The target was a protein tyrosine phosphatase: MSEPYRVTFVCSGNICRSPMAEAVFRRCVAQAGLDGQVEVDSSGTGSWHVGEPADWRAVEALRGRGYACDHRARQFSADWFDRYDLIVAMDQGHVRALRRLAPDTQAAWKVRLLREFDPAAGDDLDVPDPYYGGQADFEHVLDLIEAACPALLDEVRRGLKEKSASSRHPAELPGQPAEGGGPTTGPAATPLPGEPR

The starting minibinder was: MTNQQQYILYLPGLQHAKFHYAFVFAEYKDAKARPGNFTKEEVAMIFKDLATLKRIMKRLRKLIPIQAAKVKRDNQ

Predicted complex (target, then binder):
Amino acid sequence: MSEPYRVTFVCSGNICRSPMAEAVFRRCVAQAGLDGQVEVDSSGTGSWHVGEPADWRAVEALRGRGYACDHRARQFSADWFDRYDLIVAMDQGHVRALRRLAPDTQAAWKVRLLREFDPAAGDDLDVPDPYYGGQADFEHVLDLIEAACPALLDEVRRGLKEKSASSRHPAELPGQPAEGGGPTTGPAATPLPGEPR
Amino acid sequence: MTNQQQYILYLPGLQHAKFHYAFVFAEYKDAKARPGNFTKEEVAMIFKDLATLKRIMKRLRKLIPIQAAKVKRDNQ
């Protein structure tokens, strides 16, 4: 069964950094012709903004570069680790929170820092929190996200190929293990997108 | 940015900082209870984050009444 490759971006409140990353990467996926095969969303480690739209300064920065943003904040739930193939944290504090939430090491392995995909990044792989700054801080965050997107897309392409190959189900092939060839636990039956659990 | 626009950033900013502080403080409590689950670097990061958020909250608590007074003068 060919399931979409699912990527989520995670920050603290899901109103600044991760909605911006979602918007940028969703366009990157669409421009690559992968929007039918790759799903992109975002969430936060905390609950304090759940249901709120993206910060107006994030929306302004995105709009100024032609990105679409229609967003309501969500809190990342421990039972979502199985839903996502890649969980992209915006800073090391988010990595820390997500790995502590993870039920096992396999789930924790899905957590990556965004800026590890920026070949020009130095030792500081954090996307800074722009909330307490001005519009220039939001523009800087966008610059950092855009710089990471090409290599992140390459990682997603590779992961998509690997996922598609492992989900192949030719029951007629000798030696194939019998997966529960019944319905995948249809991720399509989950309350996503945009619905917190 | 007008005085009113800046004022409406400070109030939610203080509340945001409070929630973020509570989140990191819960991590601190977990580190105390389960020290084997945290590296030295993670513990240092938790303390740094708490200190930073305390300074942000302290600054915002001072700025809010000043900015409120500016807005009041604008409306006179």

Every structure and binding outcome here came from computer prediction rather than measurement.

## Round 1: I56->E

We begin in the binder's second helix, with I56->E. The original isoleucine rested against the ring of target Y132.

Predicted binding was weaker, so the starting sequence remained the working design. The variant could not be placed reliably on the target, which left no new contacts to inspect. A charged glutamate was probably a poor substitute for a branched hydrocarbon beside an aromatic ring.

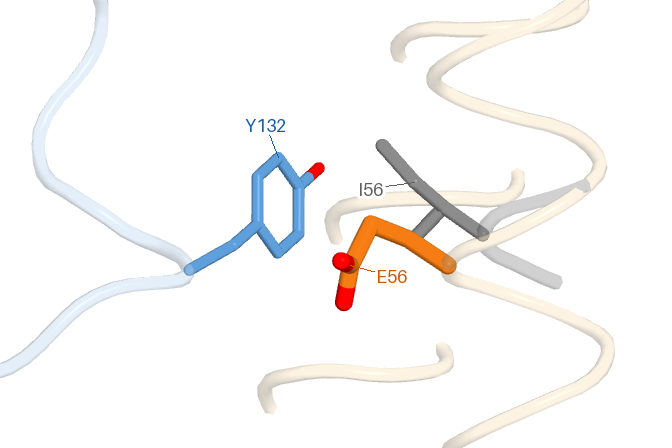
The I56->E swap beside target Y132, with the old side chain in gray, the new one in orange and the target in blue. Here and below, any dashes link polar atoms that lie close in one sampled model; a bond that most other predictions lack is treated as absent in the text.

## Round 2: A17->W

In the first helix, A17->W replaced an alanine that lay against target Y132 and hydrogen-bonded to it through the backbone.

This made predicted binding far weaker, and the alanine stayed. No dependable arrangement of the complex emerged. With the backbone already so close to the tyrosine, there was presumably too little room for tryptophan's double ring.

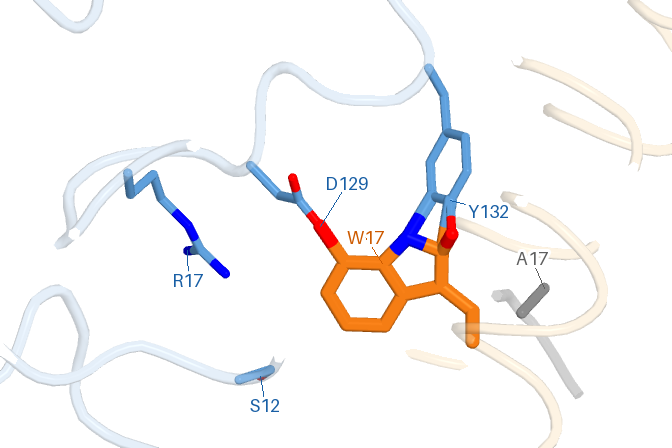
A17->W among target S12, R17, D129 and Y132.

## Round 3: H16->S

Next door, H16->S changed a histidine that hydrogen-bonded to target W48 and H49 while leaning on target Y131 and Y132.

The result was much weaker predicted binding, and the swap was dropped. The binder's placement became uncertain. Serine can form hydrogen bonds too, but it was likely too short to span these target loops.

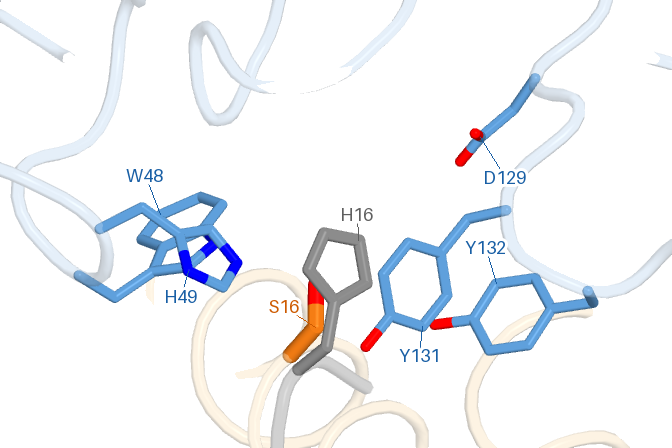
H16->S laid onto the earlier design's pose, with target W48, H49, D129, Y131 and Y132.

## Round 4: I56->M

I56->M returned to the binder isoleucine that touched target Y132, this time with a flexible, nonpolar replacement.

Predicted binding weakened, and isoleucine was retained. There was no trustworthy pose to explain why. Since glutamate and methionine both fell short, we can infer that isoleucine's compact, branched shape mattered beyond its being hydrophobic.

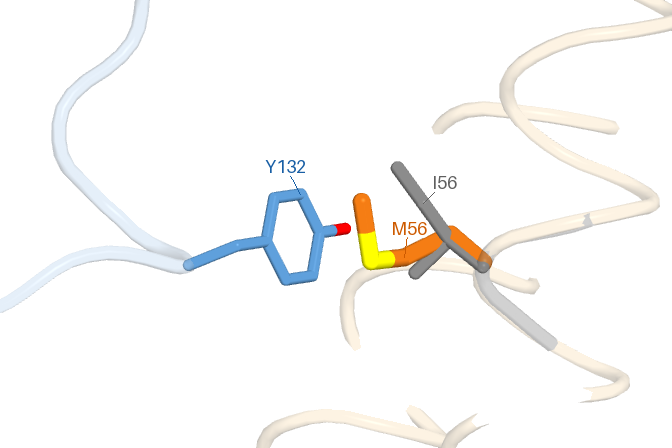
I56->M superimposed on the earlier design's pose, next to target Y132.

## Round 5: M45->G

M45->G removed the side chain of a second-helix methionine that sat against target Q92.

Predicted binding became far stronger, and G45 entered the working design. The binder shifted on the target, with the glycine only grazing target R96. Glycine usually costs a helix some stability and offers almost no surface of its own, so the gain plausibly came from removing bulk that had obstructed a better fit.

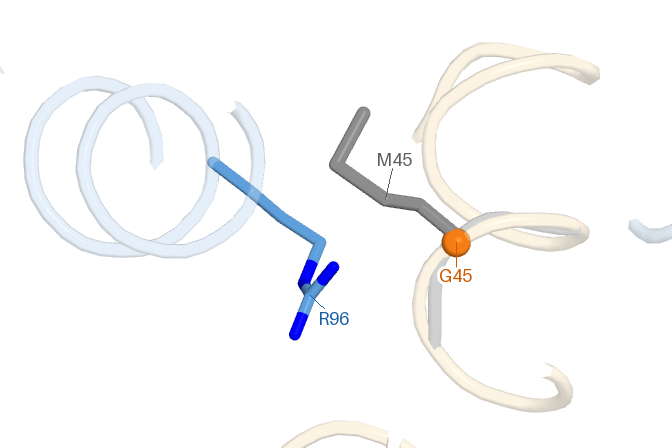
M45->G near target R96, with the old binder laid onto the new pose.

## Round 6: T39->F

In the loop between the binder's helices, T39->F replaced a threonine that just brushed target T190.

Predicted binding was about the same, and the swap was not kept. Although the binder moved, the phenylalanine found no lasting partner. Its added hydrophobic surface apparently had nothing to settle against.

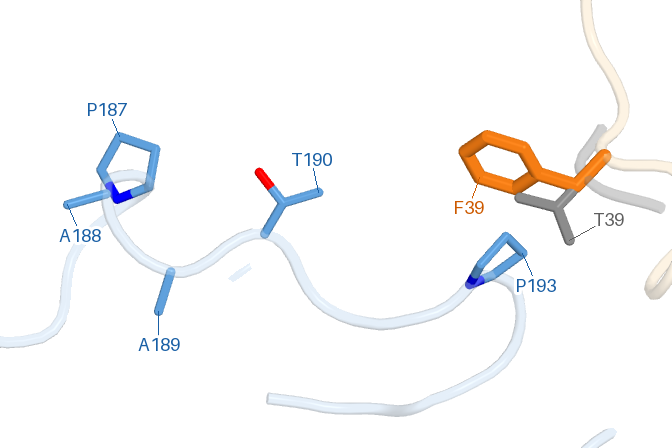
T39->F with target P187, A188, A189, T190 and P193.

## Round 7: H16->W

H16->W put a larger ring at binder position 16. In the working design, the histidine hydrogen-bonded to target H49 and contacted target Y131 and Y132.

Far weaker predicted binding followed, so histidine stayed. The variant had no well-defined position on the target. Where serine had seemed too short, tryptophan was probably too bulky to fit between the loops and align its polar group.

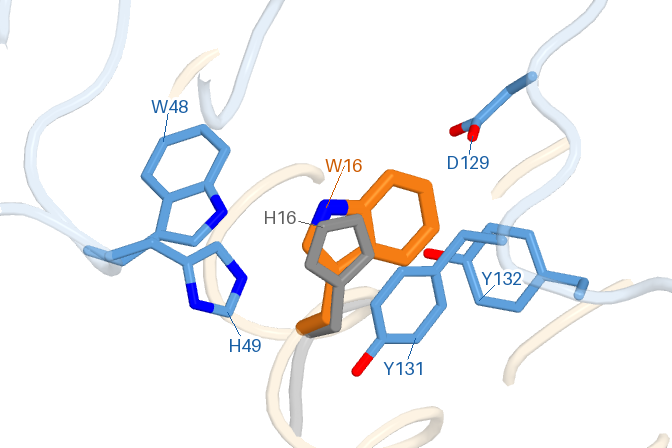
H16->W overlaid on the earlier design's pose, among target W48, H49, D129, Y131 and Y132.

## Round 8: F19->D and F38->W

Here F19->D and F38->W came together. Binder F19, in the first helix, lay against target W48, while binder F38, in the loop, met target R100.

The pair gave stronger predicted binding, and both were carried forward. Binder D19 still touched target W48, and binder W38 now reached target R96 as well as R100. A broad indole ring suits the flat, positively charged ends of arginines, which may explain the gain. Neither swap was tested alone, however, so the credit belongs to the pair.

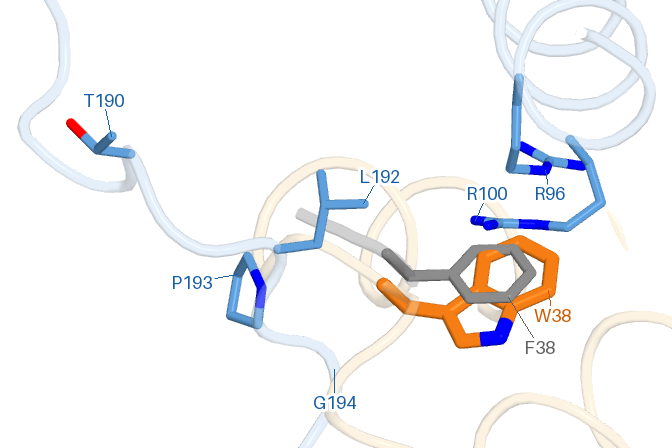
F38->W with target R96, R100, T190, L192, P193 and G194.

## Round 9: H16->N

With H16->N, an amide replaced the binder histidine, which at this stage hydrogen-bonded to target W48 and H49 and rested on target Y131 and Y132.

Predicted binding strengthened, and N16 joined the working design. Asparagine preserved the hydrogen bonds to target W48 and H49, gained one to Y132 and stayed against Y131. Its polar atoms reach about as far as histidine's nearer ring nitrogen, and they can both donate and accept hydrogen bonds. It likely supplied the reach that serine lacked without the bulk of tryptophan.

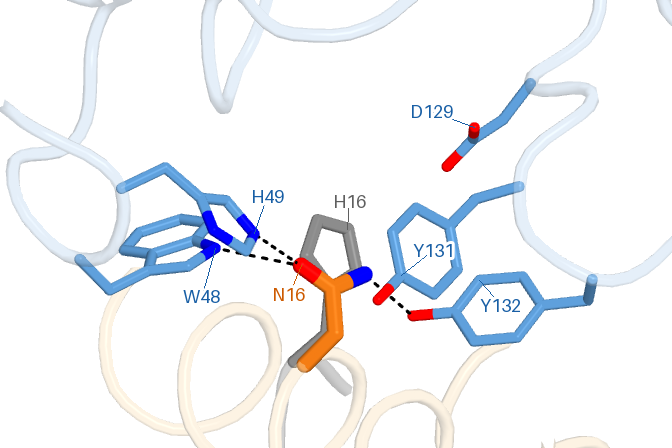
H16->N surrounded by target W48, H49, D129, Y131 and Y132.

## Round 10: D19->H

D19->H exchanged the binder's recently acquired aspartate, which lay against target W48, for histidine.

There was no real change in predicted binding, and D19 remained. Histidine touched the same tryptophan, as phenylalanine and aspartate had. This suggests a tolerant position where negative charge was not essential.

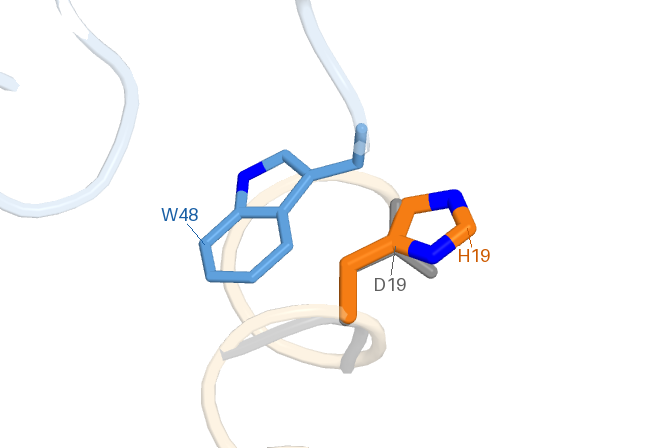
D19->H beside target W48.

## Round 11: N37->Y

Back in the binder's loop, N37->Y altered a residue whose backbone hydrogen-bonded to target R100.

Predicted binding held roughly level, so the asparagine was kept. Tyrosine lay against the arginine, but the backbone hydrogen bond was gone. One kind of contact may simply have compensated for the other.

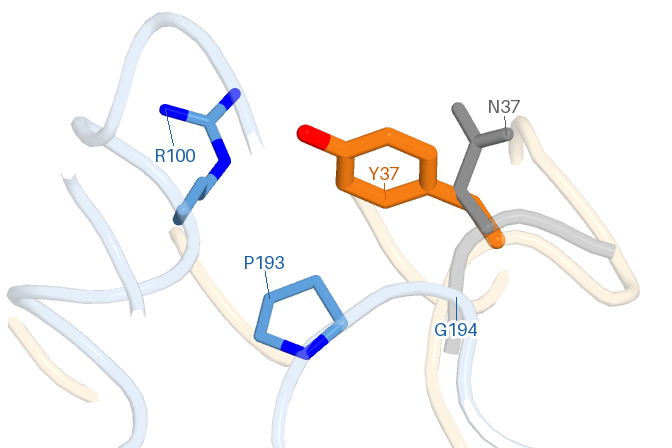
N37->Y with target R100, P193 and G194.

## Round 12: M1->L

At the binder's amino terminus, M1->L replaced a methionine that had no consistent contact with the target.

The swap left predicted binding essentially unchanged and was set aside. Leucine only skimmed target W56, and so light a touch from a chain end probably contributed little.

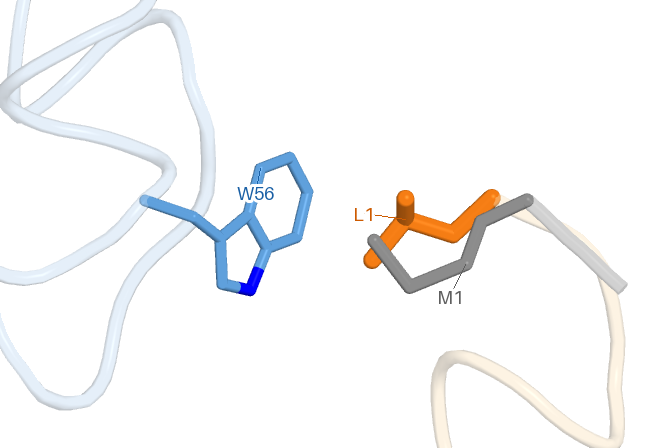
M1->L near target W56.

## Round 13: E27->Y and D49->K

E27->Y and D49->K changed an acidic residue in each binder helix. Both originals formed salt bridges with target R96, and E27 also pressed against it.

Predicted binding was much weaker, and neither swap survived. No reliable pose was found. The likely cause was electrostatic, since the arginine lost its negative partners and was offered a positive lysine instead. Because the swaps came together, we cannot say how much each cost.

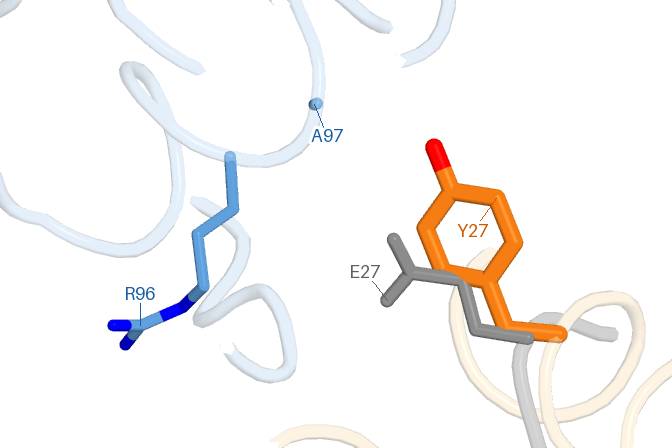
E27->Y beside target R96 and A97.

## Round 14: P12->N

P12->N replaced a proline in the binder's first helix that made only glancing contact with target Y131.

Stronger predicted binding brought N12 into the working design. The asparagine touched the tyrosine just as lightly, so the contacts did not explain the gain. Proline restricts the backbone and lacks the amide hydrogen used in helical bonding, and removing it may have helped this stretch of helix settle.

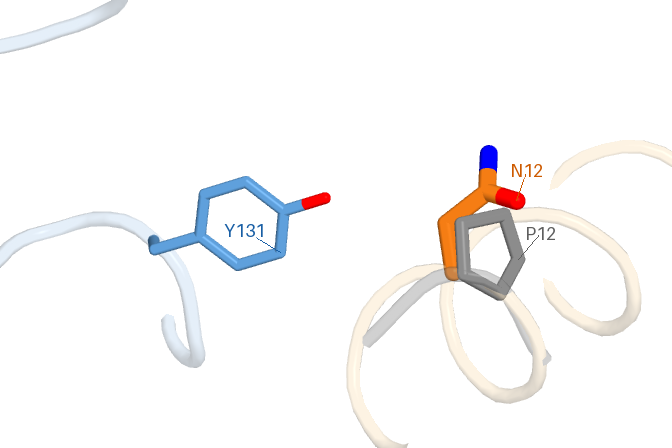
P12->N next to target Y131.

## Round 15: A17->V

A17->V modestly enlarged the binder alanine that sat against target Y132 and made a backbone hydrogen bond to it.

Predicted binding came out much the same, and alanine was retained. Valine preserved these interactions, although elsewhere binder E42 lost its salt bridge to target R100. The position seemed to have room for a small branched side chain, even though it had not accommodated tryptophan.

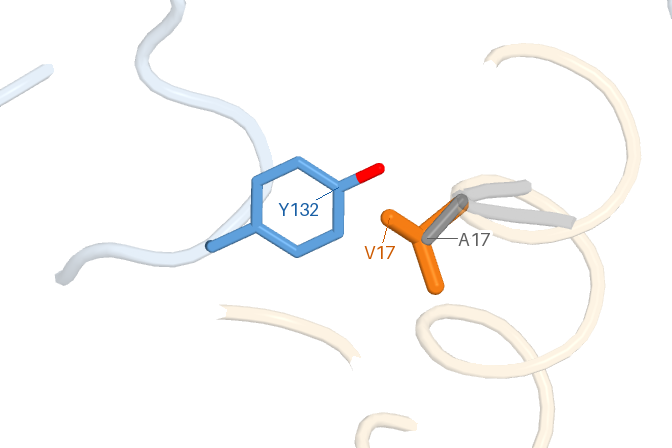
A17->V against target Y132.

## Round 16: M1->R

M1->R revisited the binder's first residue, where the methionine by now rested on target W56.

This made little difference to predicted binding, and methionine stayed. Arginine can pair well with an aromatic ring, but here it only brushed the tryptophan. Together with the leucine result, that suggests the terminal side chain mattered little.

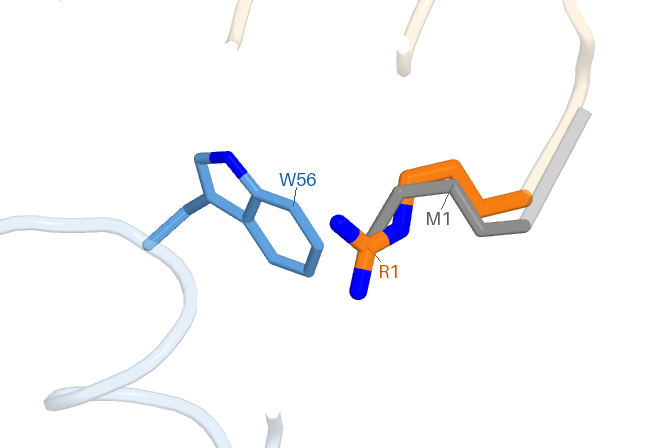
M1->R near target W56.

## Round 17: G13->S

G13->S added a small polar side chain in the first helix, where glycine had lightly touched target Y131 and Y132.

Predicted binding was neither clearly stronger nor weaker, so glycine remained. Serine made fuller contact with the tyrosines, yet that brought no evident benefit. Perhaps the cost of partly burying its hydroxyl offset the closer fit.

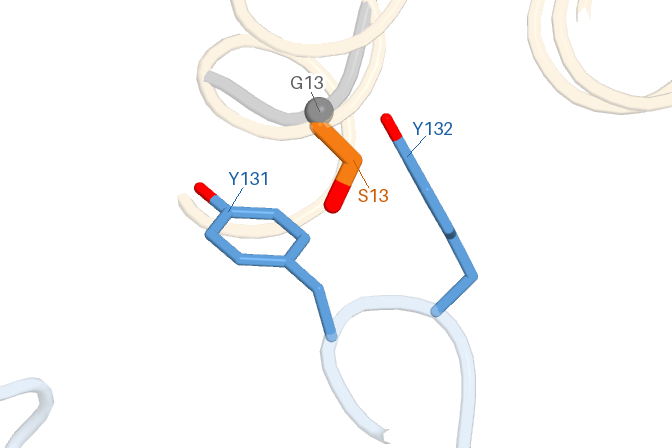
G13->S with target Y131 and Y132, the old binder laid onto the new pose.

## Round 18: N12->G

N12->G stripped the side chain from the binder asparagine that grazed target Y131.

Predicted binding scarcely moved, and the working design kept N12. Glycine made the same faint contact. This supported the idea that the earlier gain here came from losing proline rather than from any particular feature of asparagine.

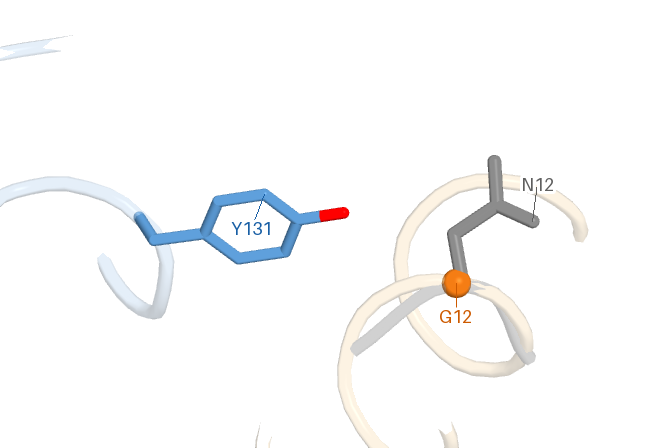
N12->G beside target Y131.

## The resulting design

The best design overall was the one reached in round 14, carrying P12->N, H16->N, F19->D, F38->W and M45->G. Its predicted binding was far stronger than that of the start, and its interface was modelled with confidence.

Its sequence was: MTNQQQYILYLNGLQNAKDHYAFVFAEYKDAKARPGNWTKEEVAGIFKDLATLKRIMKRLRKLIPIQAAKVKRDNQ

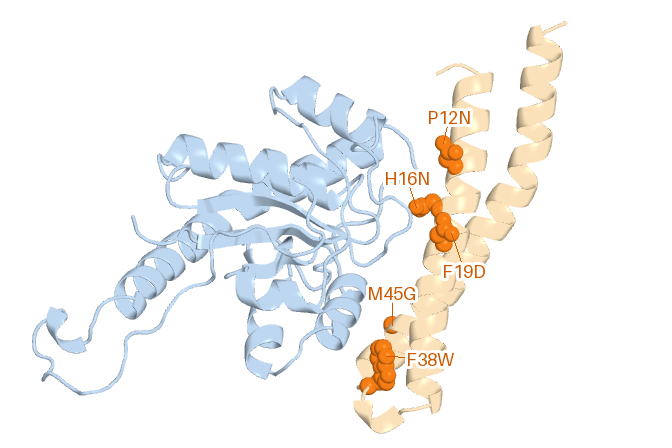
The whole final complex, with the target in pale blue, the binder in pale orange and side chains that differ from the start as orange spheres.

## What this target wants

At the target's aromatic loops, the predictions favored a close fit. Binder position 16 did best with asparagine, a compact polar residue that hydrogen-bonded to target W48, H49 and Y132. Against target Y132, they favored a small side chain at binder position 17 and isoleucine at 56. Binder L60 also touched that tyrosine, binder H20 and F23 lay against target W48, and binder L9 met target R57, though none of these was varied.

Around target R96 and R100, the favored design combined acids with an aromatic ring. Binder E27 and D49 formed salt bridges to the first arginine, E42 did so to the second, and W38 lay against both. The predictions also preferred glycine to methionine at binder position 45, and a residue other than proline at 12. Binder positions 1, 13, 19, 37 and 39 tolerated the single swaps tried.

The changes to avoid, on these predictions, were serine or tryptophan at binder position 16, a bulky ring at 17, glutamate or methionine at 56, and the joint replacement of the acids at 27 and 49 with tyrosine and lysine.